# Mutations in a nanobody directed at a HipA subdomain protein

The target was a HipA N-terminal subdomain 1 domain-containing protein from Bacillota.

Target sequence: MRIWAKAIKGGKIRKQFVYEKEGKVVYSQFFTYLSEICATLDVPTPVLLKTHIFNFAKFNHVNFLPRDFVESFPYDKLVLENIF

Starting nanobody, numbered sequentially along the chain: DVQLVESGGGLVQAGGSLRLSCAASGFTVSDSTMYWGRQAPGKGREWVSGIESGDGATAYASSVKGRFTISRDNAKNTLYLQMNNLKPEDTALYYCAKAKSEDTDDGIEPIKYYWGQGTQVTVSS

Folding the sequences together gives this model.
């Protein structure tokens, strides 16, 4: 599995990381993936909702907006793309 | 109509180099996120590299990082993959790809791909 994670501000990628693990996405572990990605990017981990997991699973893409963060998030969005 | 035509593949010795080209028509390469993928015999398609629309930020699979470089020439509307220090395990059919739909705030739209026909790269030991 590969996830291209991007923190975007002003239409520009400010931070990015390609998260790689062997095997397929295990959705019961999605918070673990998200936490490791955010730790690597040095950004807060957003609140993870079932709708975020559904969007990633169904559409290979999910956005986390500032409203999804308890802590201050100094970017416009965090994007996770499930790449092939 | 979106078209992607790969070229530049061939037979090369291990440690050699090749430059793949992807001629695009029906859209502007700098306006889309573009990808290279590859498919080895008997395996699924594997992502190799990507270049973002706009500022052109690049990303690589760990297996090719430091050896491969994705780039684009906006004047020629062409995507490139410079492959250096080639290994036998790089032997595959290489495809360029364009995302069919753009990112949205809620991520509701699926990411689908337009794919080229592919160009064969064969690395002999």
């Amino acid at each position: 599995m590969r996830i291209w994670a991007k923190a975007i501000k002003g239409g520009k990628i400010r931070k990015q990381f390609v998260y790689e693990k062997e095997g397929k996405v295990v959705y019961s572990q999605f918070f673990t993936y998200l936490s490791e990605i955010c730790a690597t990017l040095d950004v807060p981990t957003p609140v993870l909702l079932k709708t975020h997991i559904f969007n990633f699973a169904k559409f290979n893409h999910v956005n986390f907006l500032p409203r999804d963060f308890v802590e201050s998030f100094p970017y416009d969005k965090l994007v996770l793309e499930n790449i092939f | 109509d979106v078209q992607l035509v790969e070229s530049g593949g061939g037979l090369v010795q291990a440690g050699g180099s090749l430059r793949l080209s992807c001629a695009a028509s029906g859209f502007t390469v700098s306006d889309s996120t573009m990808y290279w993928g590859r498919q080895a015999p008997g395996k699924g398609r594997e992502w190799v590299s990507g270049i973002e629309s706009g500022d052109g930020a690049t990303a690589y699979a760990s297996s090719v990082k430091g050896r491969f470089t994705i780039s684009r020439d906006n004047a020629k509307n062409t995507l490139y993959l410079q492959m250096n220090n080639l290994k036998p395990e790089d032997t595959a059919l290489y495809y360029c790809a364009k995302a069919k739909s753009e990112d949205t705030d809620d991520g509701i739209e699926p990411i689908k791909y337009y794919w080229g026909q592919g160009t064969q790269v064969t690395v002999s030991s």

All structures were modeled, so every effect on binding is a prediction rather than a measurement.

The first variant, G54N/G107P, was predicted to be roughly neutral against the starting design, which remained the baseline. In CDR3, proline rested against target F59, which glycine had only grazed. Position 54 in CDR2 made no steady contact before or after, although neighboring D55 gained a hydrogen bond to the backbone of target I13.

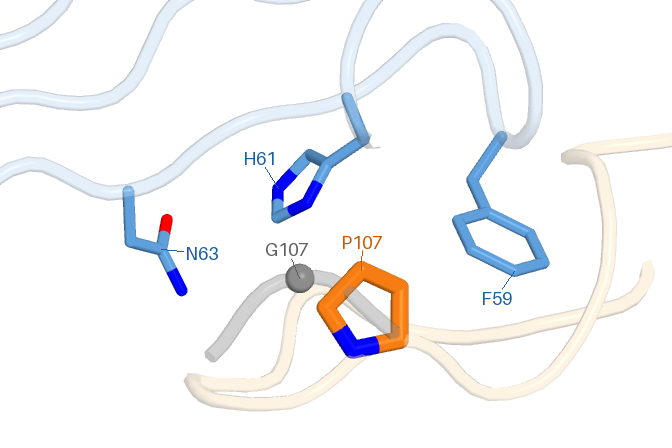
G107P near target F59, H61 and N63, with the old side chain gray, the new one orange and target residues blue. In every panel, a dashed line is a polar contact in that particular model; some don't hold up in repeat predictions, and the text doesn't count them.

T104D/G107P, both in CDR3, was predicted to be deleterious. The original residues had brushed target H61 and F59, respectively, but the variant could not be placed reliably on the target, leaving no contacts to explain the result.

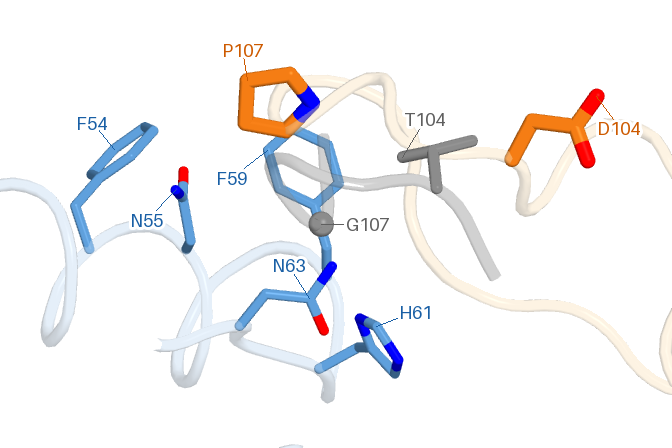
T104D/G107P laid onto the baseline pose, near target F59, H61 and N63.

For K100L/I108P, also in CDR3, the prediction was about neutral. Position 100 still had no steady partner, and proline skimmed target F59 much as isoleucine had. Neither mutation was kept.

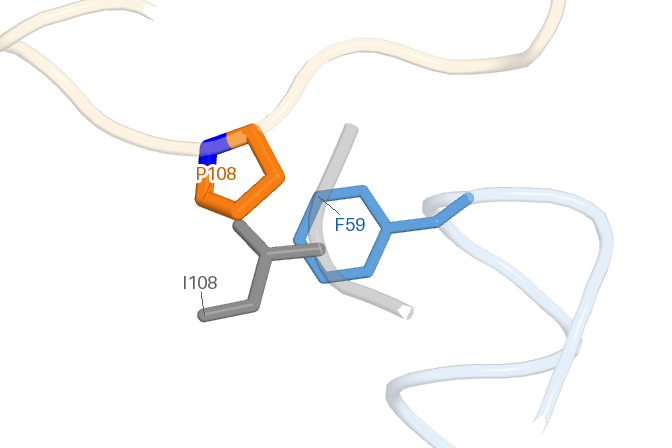
I108P beside target F59, with the old binder laid onto the new pose.

A99R/T104D was predicted to be strongly beneficial and became the baseline. Where alanine had made no steady contact, R99 in CDR3 formed a salt bridge with target E81, despite lying near the positive target K6. Position 104 exchanged a glancing contact with target H61 for a backbone hydrogen bond to target N63. The backbone of binder E109 also bonded to target H61, and framework A61 met target R2. Since T104D had appeared in a deleterious pair, arginine seemed the likelier source of the gain, though it was not tested alone.

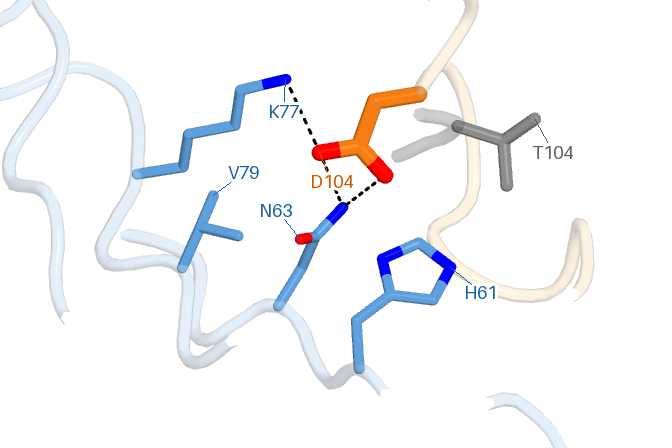
T104D among target H61, N63, K77 and V79.

G107A/P110E was predicted to be deleterious. Alanine lost the light contacts that the CDR3 glycine had made with target F59, H61 and N63, while E110 lay against F59 as proline had. Replacing a glycine and a proline may have disturbed the loop's shape, outweighing a new hydrogen bond from binder D103 to target H61.

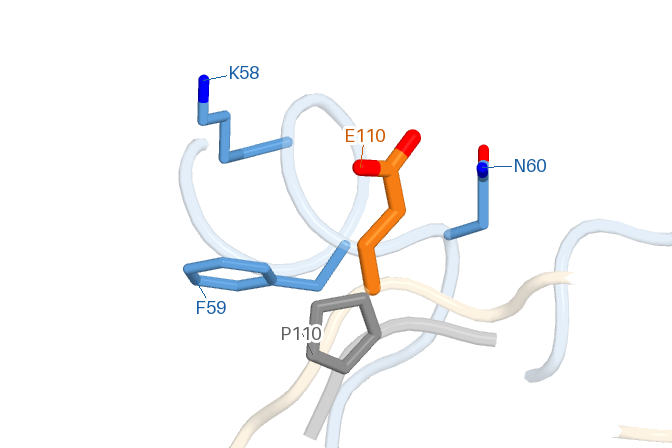
P110E beside target K58, F59 and N60.

A strongly deleterious effect was predicted for Y35W/P110M, which yielded no dependable model of the complex. Y35 in CDR1 had touched target W4 and F84 and hydrogen-bonded to target E81, while P110 had leaned on target F59. Tryptophan is larger than tyrosine and lacks its hydroxyl, a plausible cause that could not be separated from the loss of proline.

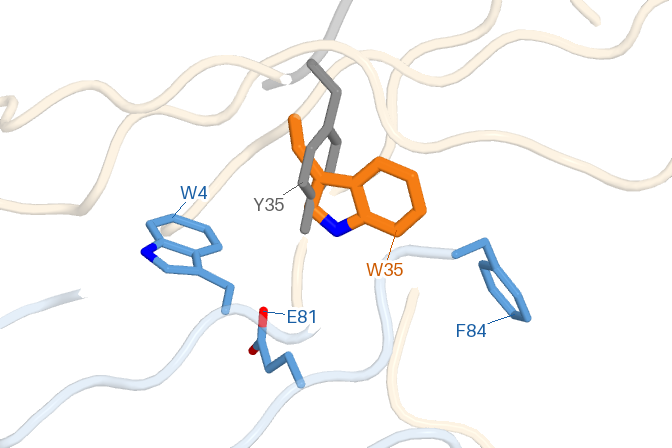
Y35W with target W4, E81 and F84.

R99E/D106N was predicted to be strongly deleterious, and its binding mode was uncertain. Binder D106 had only grazed target N63, whereas R99 had paired with target E81. The charge reversal was the likelier cause, since it would replace a salt bridge with two mutually repelling carboxylates.

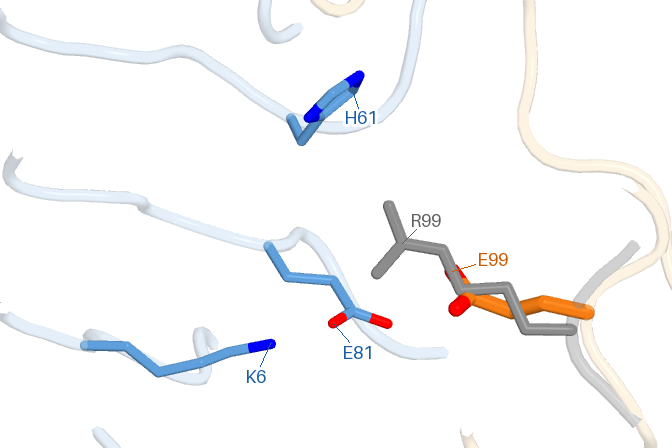
R99E laid onto the baseline pose, near target K6, H61 and E81.

The CDR2 variant E52S/G54N was predicted to be beneficial, and both mutations joined the baseline. E52 had contacted target W4 and I13 and formed a salt bridge with target K6, but it also sat near the negative target E81. Serine retained only the W4 contact. N54, unlike glycine, met target I13 and hydrogen-bonded to the backbone of target G11, while binder D55 engaged target K12 and the I13 backbone. Asparagine had found no partner in the first variant, so a smaller, uncharged residue at 52 may have helped the loop settle.

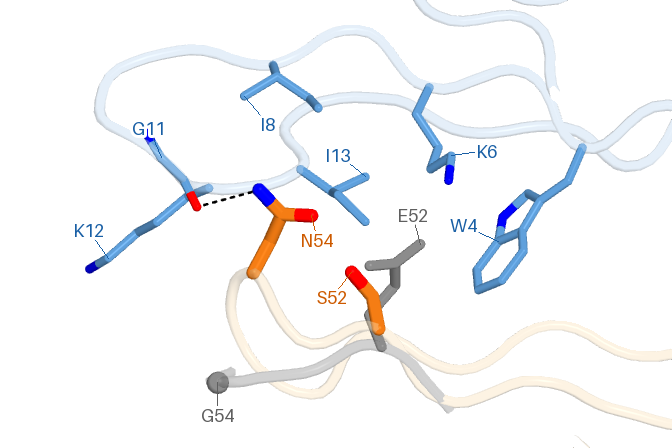
E52S/G54N with target W4, K6, G11, K12 and I13.

A59I/D103F was predicted to be deleterious. In CDR2, isoleucine extended alanine's contact with target W4 to Q16 and V18. In CDR3, phenylalanine lay against target H61 but gave up a salt bridge with target K77, and binder D104 lost its bond to target N63. The added nonpolar surface apparently did not repay the lost polar pairings.

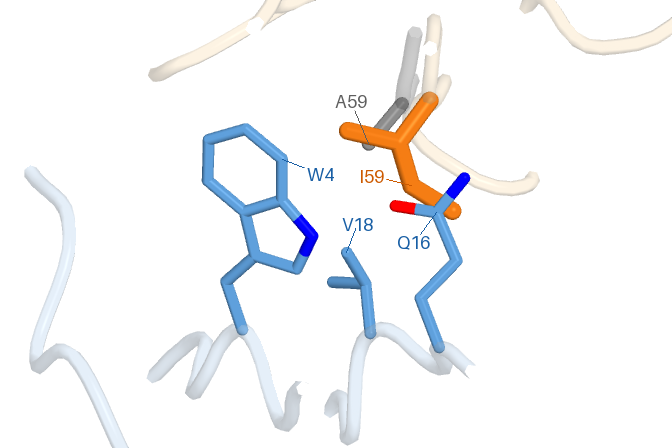
A59I with target W4, Q16 and V18.

The prediction for D55G/D104T was deleterious. Threonine preserved the backbone hydrogen bond to target N63, but glycine abandoned the hold of D55 on target K12 and I13. Binder S52 and N54 slipped off target W4 and I13, suggesting a loosened CDR2, and the salt bridge from binder D103 to target K77 also disappeared.

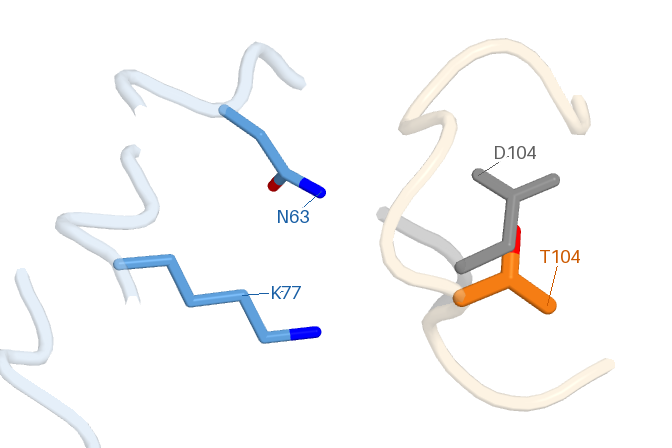
D104T near target N63 and K77.

I51T/D104Y was predicted to be deleterious. Position 51 in CDR2 hardly reached target W4 with either side chain. Y104 leaned on target H61, but the backbone bonds from binder positions 104 and 105 to target N63 were lost, as was the bridge from binder D103 to target K77. The bulky ring may have displaced this acidic stretch.

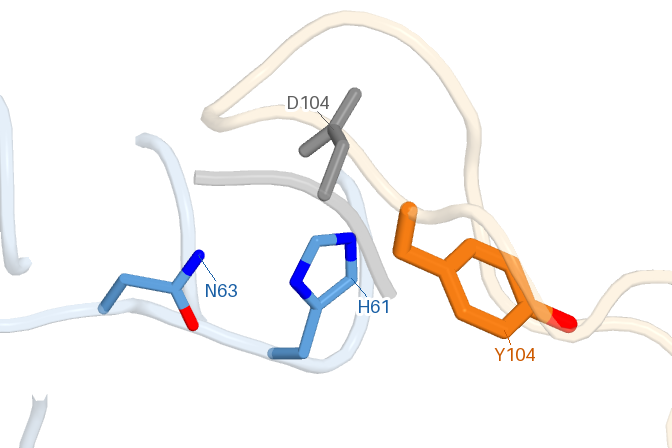
D104Y near target H61 and N63.

For A59Q/D104Y, the predicted effect was strongly deleterious. Glutamine reached beyond target W4 to Q16 and V18, while tyrosine merely brushed target K77. Binder D103 and D105 both lost their salt bridges to K77, and the backbone bonds to target N63 vanished again, strengthening the suspicion that tyrosine suited position 104 poorly.

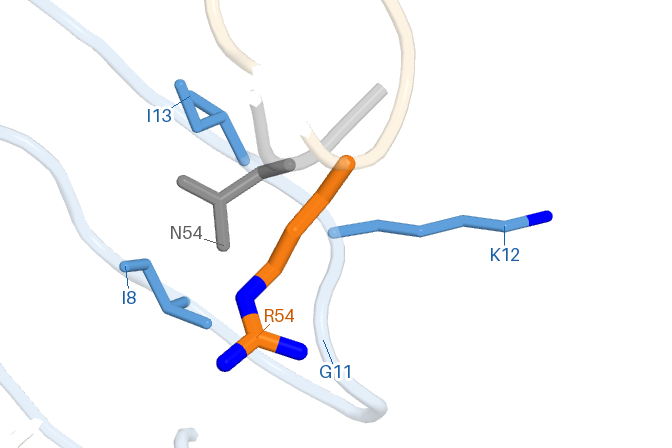
A59Q with target W4, Q16, F17 and V18.

Y35K/N54R was predicted to be strongly deleterious, and no trustworthy arrangement emerged. Lysine removed the ring that had met target W4 and F84, and arginine replaced the short amide bonded to target G11. Either loss could have been responsible.

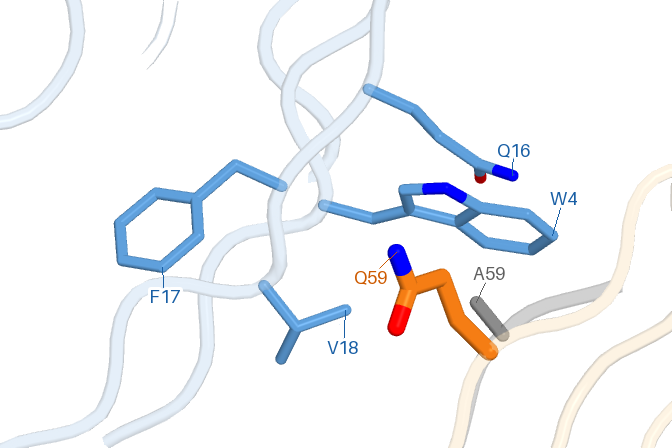
N54R near target I8, G11, K12 and I13.

G50W/Y113F carried a strongly deleterious prediction and could not be positioned with confidence. G50 in CDR2 had lain just within reach of target W4, and Y113 in CDR3 had rested on target F84. Because phenylalanine keeps the aromatic ring, crowding by tryptophan seemed the more probable cause.

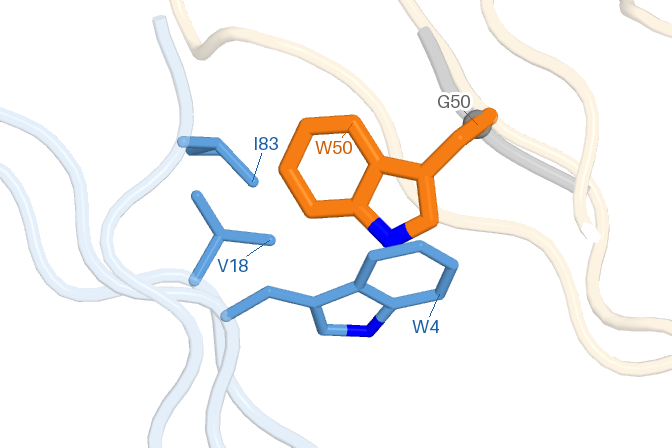
G50W laid onto the baseline pose, near target W4, V18 and I83.

D55V/A57F, within CDR2, was predicted to be strongly deleterious. Phenylalanine kept alanine's contact with target I13 and added Q16. Valine, unable to hydrogen-bond through its side chain, lost the link to the I13 backbone and only skimmed target K12. Binder N54 also released target G11 and I13, suggesting that the loop's contacts depended on one another.

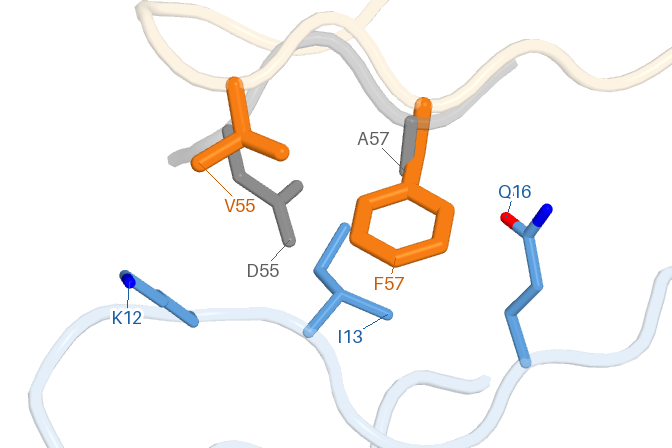
D55V/A57F with target K12, I13 and Q16.

A strongly deleterious effect was predicted for G50W/I51R. Both original residues had grazed target W4. Arginine now had no steady partner, while tryptophan pressed against target W4, V18 and I83. Its bulk may have pried the surfaces apart, since binder Y35 lost its packing against target W4 and F84, and framework E46 its packing against target R2.

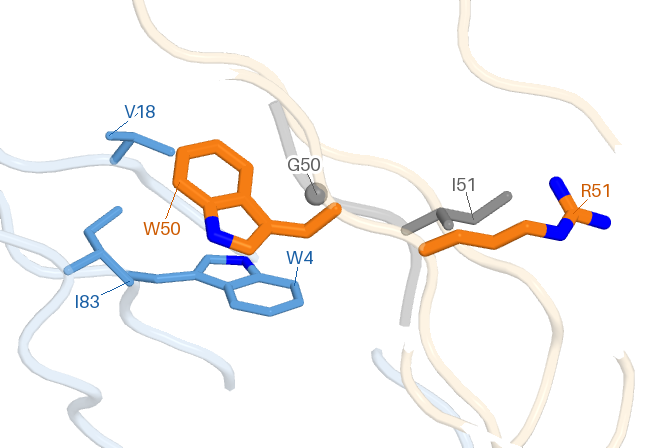
G50W/I51R with target W4, V18 and I83.

A57P/A59E was predicted to be strongly deleterious. Both positions kept their partners and gained others, with proline reaching target Q16 and glutamate target Q16 and V18. However, binder S52 left target W4, and binder N54 left target G11 and I13. The two alanines may have allowed CDR2 a closer fit.

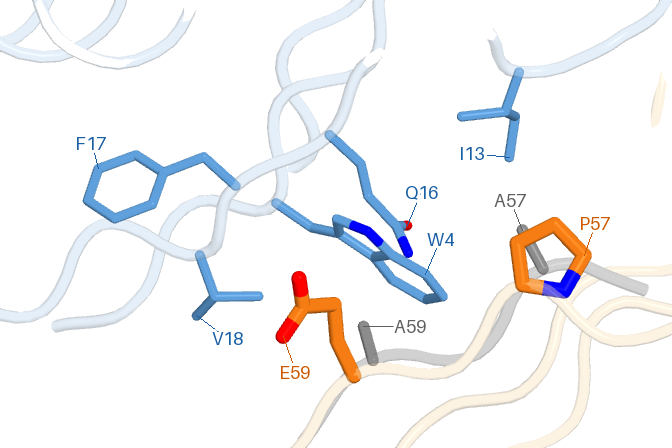
A57P/A59E with target W4, I13, Q16 and V18.

For N54W/P110F, the prediction was strongly deleterious. F110 maintained proline's contact with target F59. W54 spread across target I8, G11 and K77 but forfeited the hydrogen bond to G11. Binder D103 lost its salt bridge with target K77, perhaps because the indole intruded there.

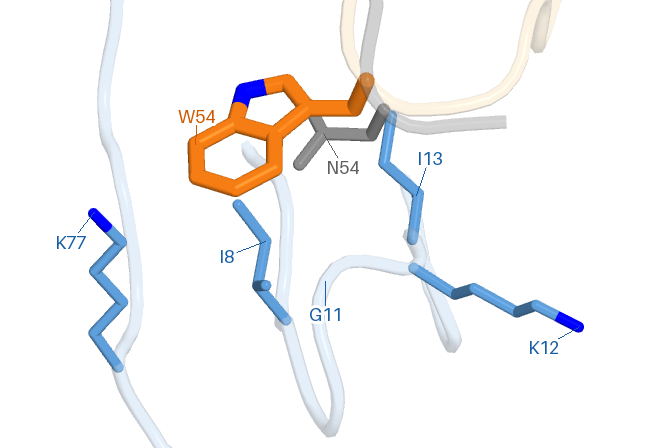
N54W among target I8, G11, I13 and K77.

N54H/I111Y was predicted to be deleterious. In CDR3, tyrosine preserved isoleucine's backbone pairing with target F59 and its contacts with target H61 and E81, and now met target N60 through a backbone hydrogen bond. Histidine touched target I8, G11 and I13 without asparagine's hydrogen bond, a possible reason for the decline.

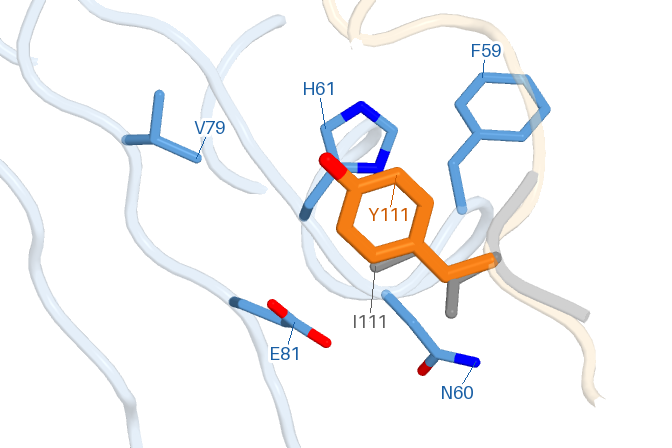
I111Y with target F59, N60, H61 and E81.

The best design overall carried E52S/G54N/A99R/T104D. Together these mutations were predicted to be strongly beneficial relative to the start, and the interface was modeled with confidence.

Final sequence: DVQLVESGGGLVQAGGSLRLSCAASGFTVSDSTMYWGRQAPGKGREWVSGISSNDGATAYASSVKGRFTISRDNAKNTLYLQMNNLKPEDTALYYCAKRKSEDDDDGIEPIKYYWGQGTQVTVSS

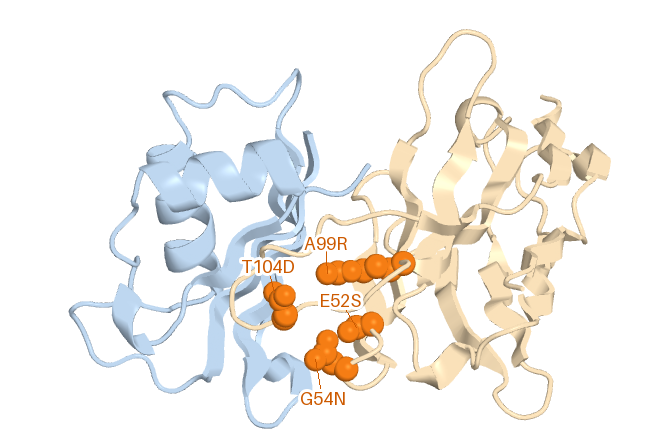
The final complex, with the target pale blue, the binder pale orange and the side chains changed from the start as orange spheres.

The predictions favored a binder that kept its aromatic core, with Y35, W47, Y113 and W115 gathered around target F84. Framework E46 and S62, which were never varied, added polar links to target R2 and E20. In CDR3, the preferred combination was a positive R99 opposite target E81 and an acidic stretch from 103 to 105, whose flanking side chains paired with target K77 and whose backbone bonded to target N63. Binder P110 and I111 held target F59. In CDR2, the models favored small residues at 50, 52, 57 and 59 facing target W4 and I13, with short polar side chains at 54 and 55 bonding to the target backbone at G11 and I13.

They disfavored variants with a negative charge at binder position 99, aromatic rings at 103 or 104, added bulk in CDR2, or replacements of Y35, D55 or P110. Because mutations came in pairs, these individual preferences remain inferences. Repeatedly, however, a larger side chain touched more of the target while existing hydrogen bonds or salt bridges gave way, and predicted binding suffered.